Biochemist: Which surface of the target does this nanobody cover?

Structural biologist: It lies along an exposed beta strand and over a neighboring hydrophobic patch, formed where that strand meets a helix and a loop. Its CDR2 and the adjoining framework follow the strand, while CDR3 reaches the helix.

Biochemist: The target is a halobacterial output domain-containing protein from Halobacteria, possibly just one domain of it: MSTVDSSSTSAADGETSVSFAVVEAVSAAVETPPLELPPLARAIDPDALNALFTDSRPGSQVEFRYAGCVVTVRSDRTVTVSADD

The starting nanobody, numbered sequentially rather than by an antibody scheme, is: QVQLVESGGGLVQAGGSLRLSCAASGRTGSVDGMGWFRQAPGKEREFVAAITLEGGVKYYADSVKGRFTISRDNAKNTVYLQMNSLKPEDTAVYYCAASEGPRYGYPRPEKYDYWGQGTQVTVSS

Modelled complex:
């Protein structure tokens, strides 16, 4: 199992947008400053991503590829980043 | 219009696996996403999984997380649902759905414009 929880960044308290938490988690995982990462918008619409976790939604999670990683955002807004092999 | 044809349903023992397929035909160029819903007798239709056809972003209901995988054939307008570690509670009619709408709200059934006729999945204990 190559599931490495190299970044457990969470937006669970509602103070940080999910899209910001994703960029921070990936930045930490690949050791690259956020400004040097590819734009998140190329992988997923950031407004759509944030809207999914606003409230009142059935529990669901999102998985997408970004900056050479597989990013998972869970229903509790926990962001997990793992290697894309 | 868009027509959706499901296949792969059937009877399977708990712990087993099935792979559902949904092939889209017709005016598929405007389809933005495809997904799966299910409905057990006496219950409301429930979101299972969806995928965007641009970008390949995947959405899963918490109840199927880690057990089901949605995927897409890039060469065709076909999506698959690999269902592993099946449980009796997964018993339902599974419906394929397709959306021409924006990427927002893919887990919500009202955002889907086309629906298949469904395929029965029965998981025996």

What kind of evidence do we have?

Structural biologist: Every structure and every effect on binding is computed rather than measured, with each verdict reflecting how a predicted interface is rated. In the starting model, binder Lys58, Tyr60 and Asp62 make backbone hydrogen bonds with target Glu63, Gln61 and Gly59, respectively. Binder Val57, Tyr59, Tyr104 and Pro107 cover the hydrophobic patch. Each round compares one mutation with the reference, meaning the best design so far.

Biochemist: The first round is Tyr59→Trp, in the binder's CDR2. How does it fare?

Structural biologist: It scores below the reference, so tyrosine stays. Both rings rest against target Leu52 and Val62. Tryptophan finds no new partner, which suggests that its extra bulk is awkward to accommodate here.

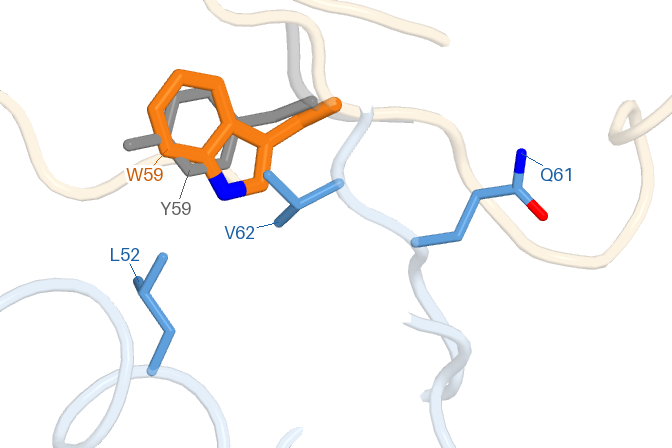
Binder Tyr59→Trp, with the old side chain in gray, the new one in orange, and target Leu52, Gln61 and Val62 in blue. Each close-up shows one of several predicted models, with close polar atoms joined by dashes; the text follows the consensus of the predictions, so the two can differ.

Biochemist: What about Lys58→Tyr, next door?

Structural biologist: That is computed to be strongly unfavorable and is dropped. Lys58 pairs its backbone with target Glu63, whereas the tyrosine variant cannot be placed reliably on the target. Tyrosine could in principle make the same backbone bond, so the lysine side chain probably contributes something of its own.

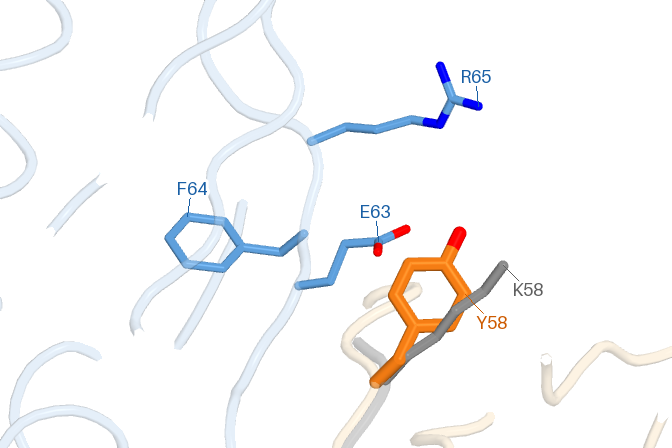
Binder Lys58→Tyr, with the variant laid onto the earlier design's pose beside target Glu63, Phe64 and Arg65.

Biochemist: Over in CDR3, what does Arg103→Pro do?

Structural biologist: It scores about level with the reference, and arginine is kept. Neither residue holds a steady contact with the target, which may be why removing the charge and restricting the backbone matter so little.

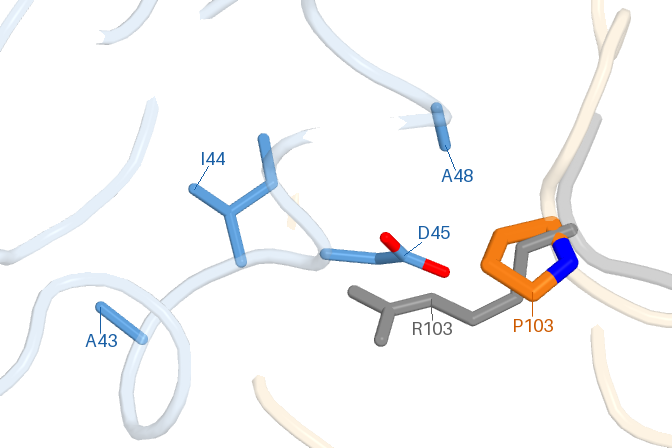
Binder Arg103→Pro, shown with target Ala43, Ile44, Asp45 and Ala48.

Biochemist: And Tyr104→Gly, in the same loop?

Structural biologist: This scores above the reference and replaces it. Tyr104 lies against target Ala48. Glycine has no lasting contact, but binder Tyr106 now settles onto Ala48 instead. My inference is that removing the ring, or freeing the backbone, lets the loop present a different tyrosine more comfortably.

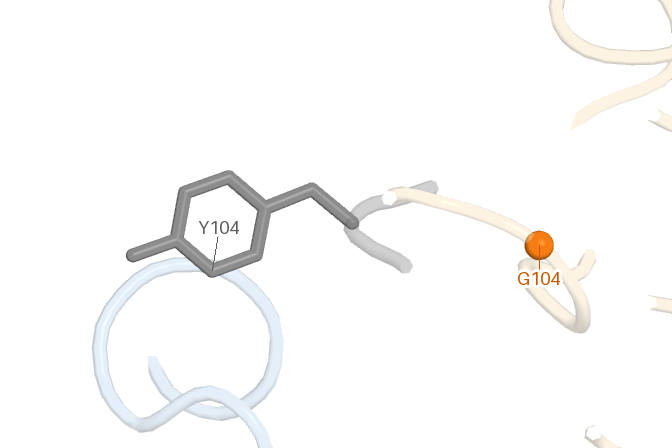
Binder Tyr104→Gly, with the old binder laid onto the new pose and no target residue close enough to be drawn.

Biochemist: With Gly104 in place, how does Tyr59→Val compare?

Structural biologist: It is computed to be favorable and is carried forward. Tyrosine touches target Leu52 and Val62, while valine keeps only Val62. Meanwhile binder Tyr106 shifts from target Ala48 to Leu52. Valine is compact, hydrophobic and well suited to a strand, and it may leave room for CDR3 to share the patch. That would also fit the result with the larger tryptophan.

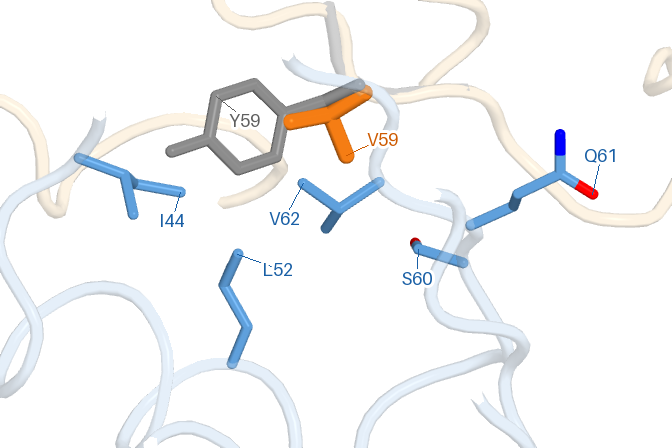
Binder Tyr59→Val, shown with target Ile44, Leu52, Ser60, Gln61 and Val62.

Biochemist: What happens with Tyr106→His in CDR3?

Structural biologist: The variant scores below the reference, so Tyr106 remains. The tyrosine's packing against target Leu52 gives way to a glancing contact between histidine and target Arg57. A smaller, more polar ring is probably a poorer cover for a leucine.

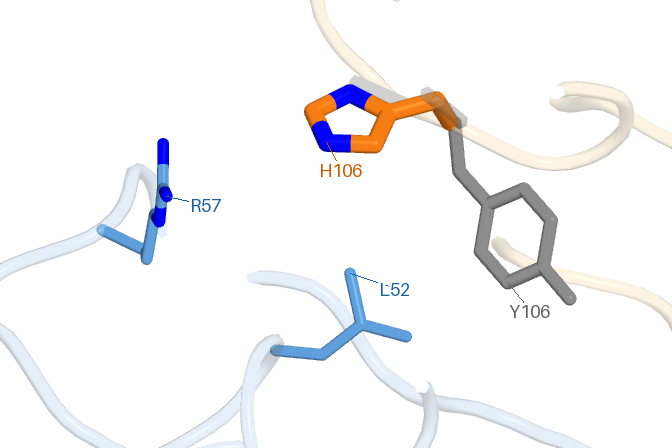
Binder Tyr106→His, shown with target Leu52 and Arg57.

Biochemist: Two residues along, how does Arg108→Asn come out?

Structural biologist: There is essentially no computed change, and the reference stands. In the current reference Arg108 only brushes target Asp55, and asparagine only brushes target Arg57. Such marginal contacts seem to leave little to gain or lose.

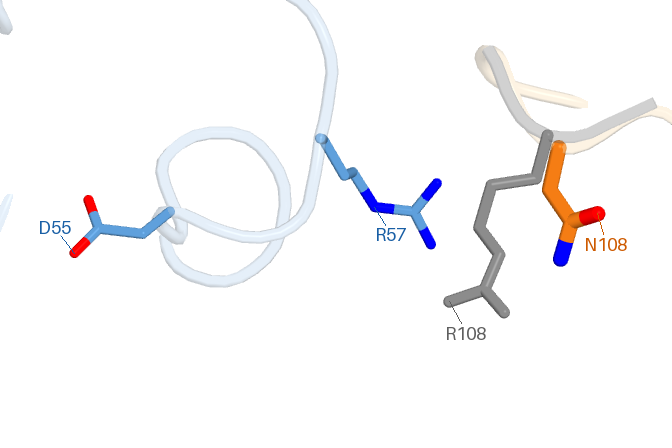
Binder Arg108→Asn, shown with target Asp55 and Arg57.

Biochemist: Back in CDR2, what is the call on Val59→Gln?

Structural biologist: It scores far below the reference, and valine is retained. Valine sits against target Val62, but with glutamine the prediction finds no dependable binding arrangement. A likely reason is that a polar amide is costly to bury among hydrophobic side chains that offer it no hydrogen bonds.

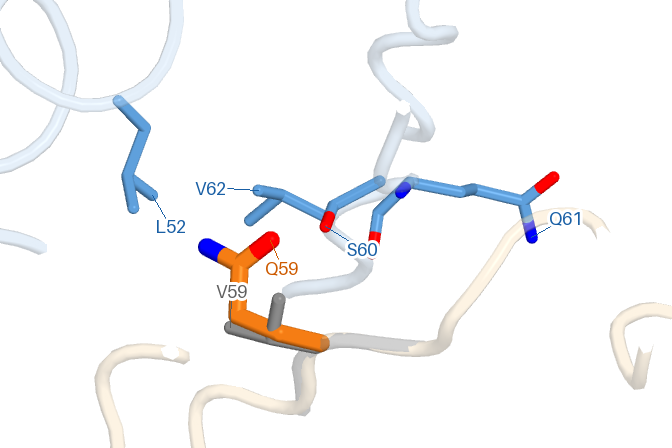
Binder Val59→Gln, with the variant superimposed on the earlier design's pose beside target Leu52, Ser60, Gln61 and Val62.

Biochemist: How about Pro107→Ile, in CDR3?

Structural biologist: That is computed to be highly unfavorable, so proline stays. Pro107 rests on target Leu52, while the isoleucine variant's position is uncertain. Isoleucine is ordinarily a good partner for leucine, so I suspect its branched bulk or a change in loop shape.

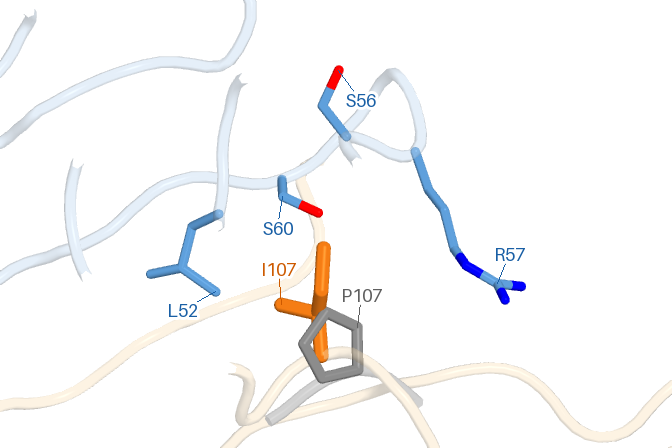
Binder Pro107→Ile, shown with target Leu52, Ser56, Arg57 and Ser60.

Biochemist: What does Lys58→Ala give in CDR2?

Structural biologist: It scores far below the reference and is discarded. The model with lysine has the backbone bond to target Glu63, but alanine yields no trustworthy complex. Since a small side chain fares as poorly as tyrosine, crowding alone is an unlikely explanation. Both mutations remove a positive charge next to an acidic target residue.

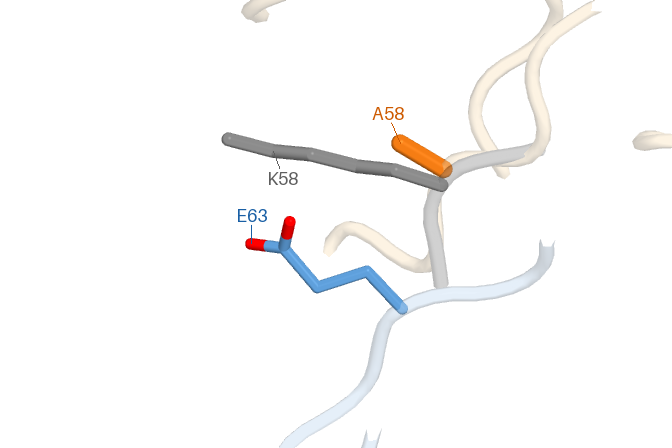
Binder Lys58→Ala, with the variant laid onto the earlier design's pose beside target Glu63.

Biochemist: And Pro107→Met in CDR3?

Structural biologist: The computed effect is strongly unfavorable, leaving the reference unchanged. Proline's contact with target Leu52 is exchanged for a complex too uncertain to interpret. Methionine is flexible and unbranched, so branching is probably not the whole problem at this position.

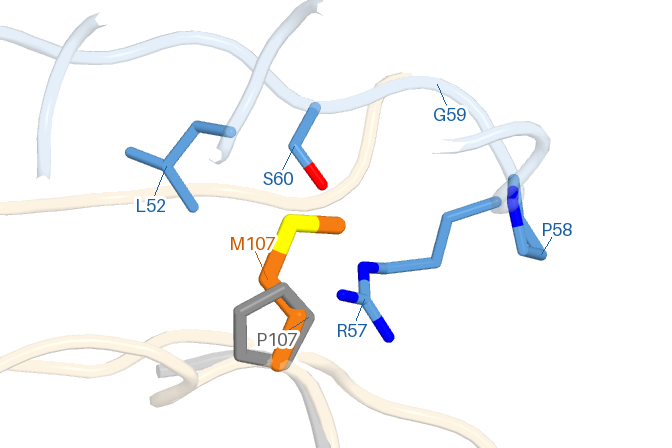
Binder Pro107→Met, with the variant overlaid on the earlier design's pose beside target Leu52, Arg57, Pro58, Gly59 and Ser60.

Biochemist: At the same position, how does Pro107→Leu fare?

Structural biologist: It also scores far below the reference and is set aside. Again, no reliable arrangement replaces the one with proline against target Leu52. Either these larger hydrophobic side chains do not fit, or the loop needs a local conformation that they adopt less readily.

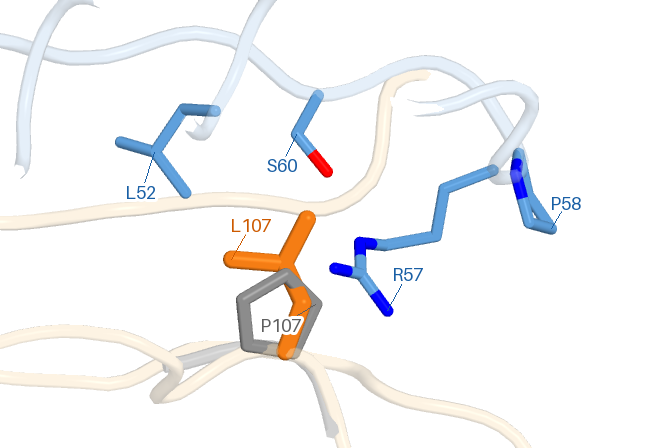
Binder Pro107→Leu, with the variant laid onto the earlier design's pose beside target Leu52, Arg57, Pro58 and Ser60.

Biochemist: What about its neighbor, with Tyr106→Ser?

Structural biologist: That is computed to be unfavorable, and tyrosine is kept. Serine only grazes target Leu52, which the tyrosine packs against. Together with histidine, this suggests that the position benefits from a broad, largely nonpolar face that can reach the helix.

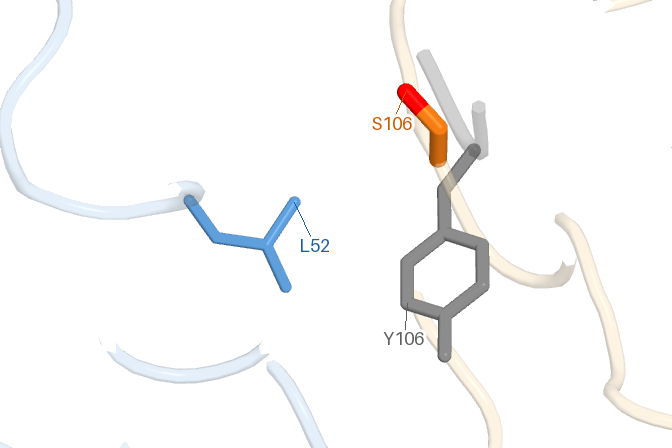
Binder Tyr106→Ser, shown with target Leu52.

Biochemist: How does Lys58→Arg compare in CDR2?

Structural biologist: It scores about the same as the reference, so lysine stays. Arginine preserves the backbone bond with target Glu63 and adds a salt bridge to it. The bridge brings no clear predicted gain, perhaps because pairing exposed charges costs hydration and mobility. Still, the tolerance for arginine supports a preference for a long, positive side chain.

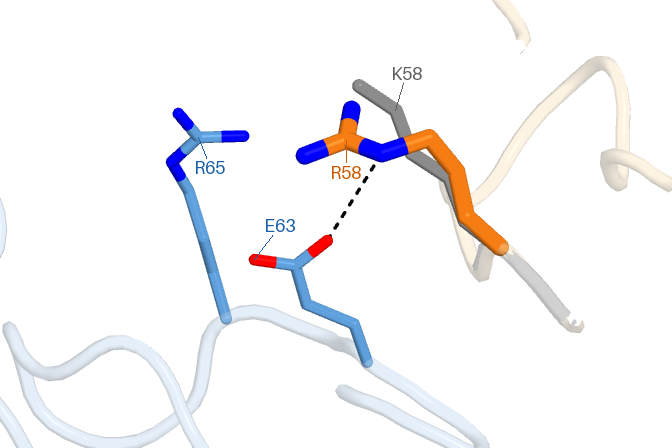
Binder Lys58→Arg, shown with target Glu63 and Arg65.

Biochemist: In CDR3, what comes of Arg108→Leu?

Structural biologist: It is computed to be roughly neutral and is not adopted. Arginine's faint contact with target Asp55 disappears, and leucine finds no consistent partner. Charged, polar and hydrophobic residues all score alike here, so this side chain appears to contribute little in the current reference.

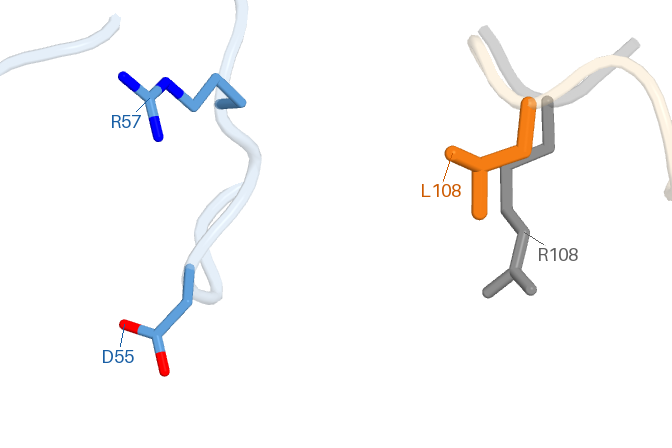
Binder Arg108→Leu, shown with target Asp55 and Arg57.

Biochemist: And Lys58→Pro in CDR2?

Structural biologist: That scores far below the reference and is rejected. In place of the backbone pairing with target Glu63, there is no convincing docked arrangement. Proline removes the positive charge, as alanine and tyrosine do. It also lacks the backbone amide hydrogen used in strand pairing, which may be a further liability.

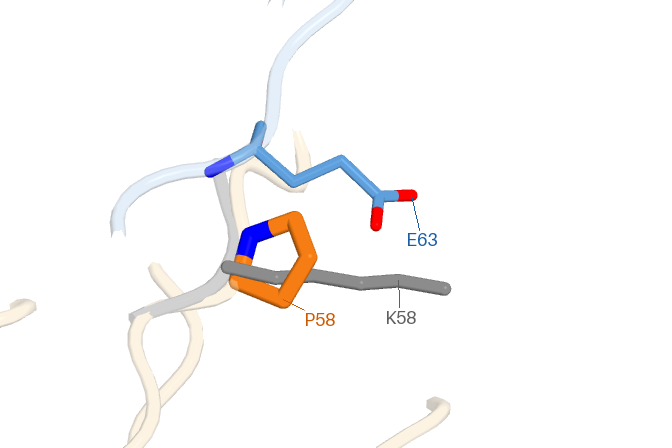
Binder Lys58→Pro, with the variant superimposed on the earlier design's pose beside target Glu63.

Biochemist: What does Pro107→Asn do in CDR3?

Structural biologist: It scores above the reference and takes its place. Asparagine lies against target Leu52, as proline does, and the gains appear nearby: binder Val59 now reaches Leu52, and binder Tyr106 regains target Ala48. Proline's rigidity is evidently dispensable. Asparagine is fairly compact and common in turns, so it may let the loop seat itself in a way that isoleucine, methionine and leucine do not.

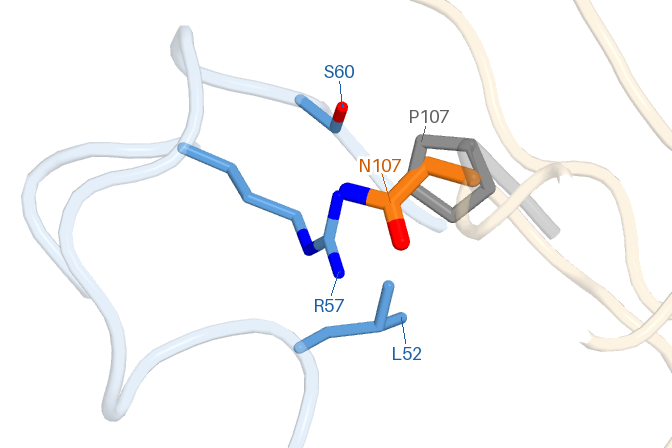
Binder Pro107→Asn, shown with target Leu52, Arg57 and Ser60.

Biochemist: From there, how does Asn107→Gly come out?

Structural biologist: It is computed to be strongly unfavorable, so asparagine remains. Glycine loses the contact with target Leu52, and binder Arg108 no longer leans on target Arg57. Binder Arg103 gains packing against target Asp45, which does not compensate. Being small is apparently not enough: the position seems to need a side chain against Leu52, and glycine may also loosen the loop too much.

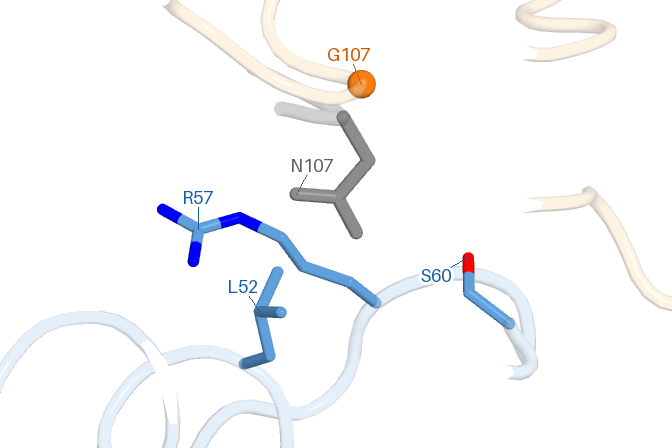
Binder Asn107→Gly, shown with target Leu52, Arg57 and Ser60.

Biochemist: Which design is best overall?

Structural biologist: The one carrying Tyr59→Val, Tyr104→Gly and Pro107→Asn. It scores far above the starting nanobody, and its interface is predicted with confidence, though whether it really binds is unknown. Its sequence is: QVQLVESGGGLVQAGGSLRLSCAASGRTGSVDGMGWFRQAPGKEREFVAAITLEGGVKVYADSVKGRFTISRDNAKNTVYLQMNSLKPEDTAVYYCAASEGPRGGYNRPEKYDYWGQGTQVTVSS

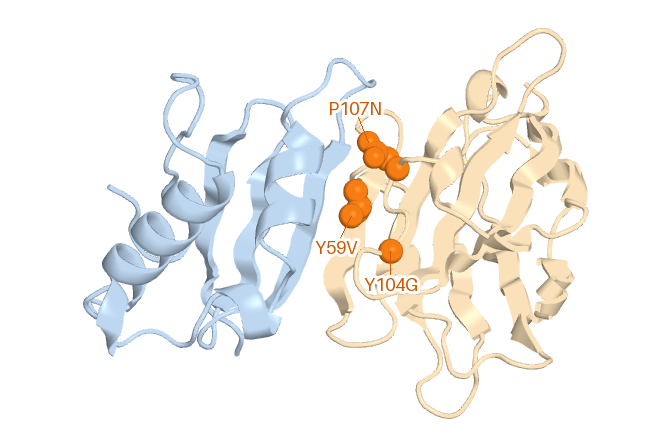
The whole final complex, with the target in pale blue, the binder in pale orange and the side chains that differ from the start as orange spheres.

Biochemist: So what does this target want from a binder?

Structural biologist: The predictions favor backbone pairing along its exposed strand, from binder positions 58, 60 and 62 to target Glu63, Gln61 and Gly59. At binder position 58 they favor a long, positive side chain, either lysine or arginine. Around that pairing, binder Val57 covers target Ile44 and Phe64, binder Asp62 hydrogen bonds to target Ser75, and binder Lys65 rests on target Gln61, although no mutation tests those residues.

They also favor a close fit around target Leu52, shared among three binder residues. Position 59 does best with a compact hydrophobic valine that also meets target Val62, and position 106 with a tyrosine that spans target Ala48 and Leu52. Position 107 prefers a compact residue suited to turns, with asparagine ahead of proline. Glycine at 104 appears to help indirectly, by letting Tyr106 reach the helix.

The charges at the rim are less certain. The final model has salt bridges from binder Arg103 to target Asp45 and from binder Glu110 to target Arg57, while binder Arg108 lies against Arg57 despite their like charges. However, mutations at 103 and 108 are neutral in earlier references, and 110 is untested.

On the binder, the predictions argue against losing the positive charge at 58, putting a bulky ring or a polar amide at 59, shrinking 106 to a more polar residue, and using either glycine or a large aliphatic side chain at 107.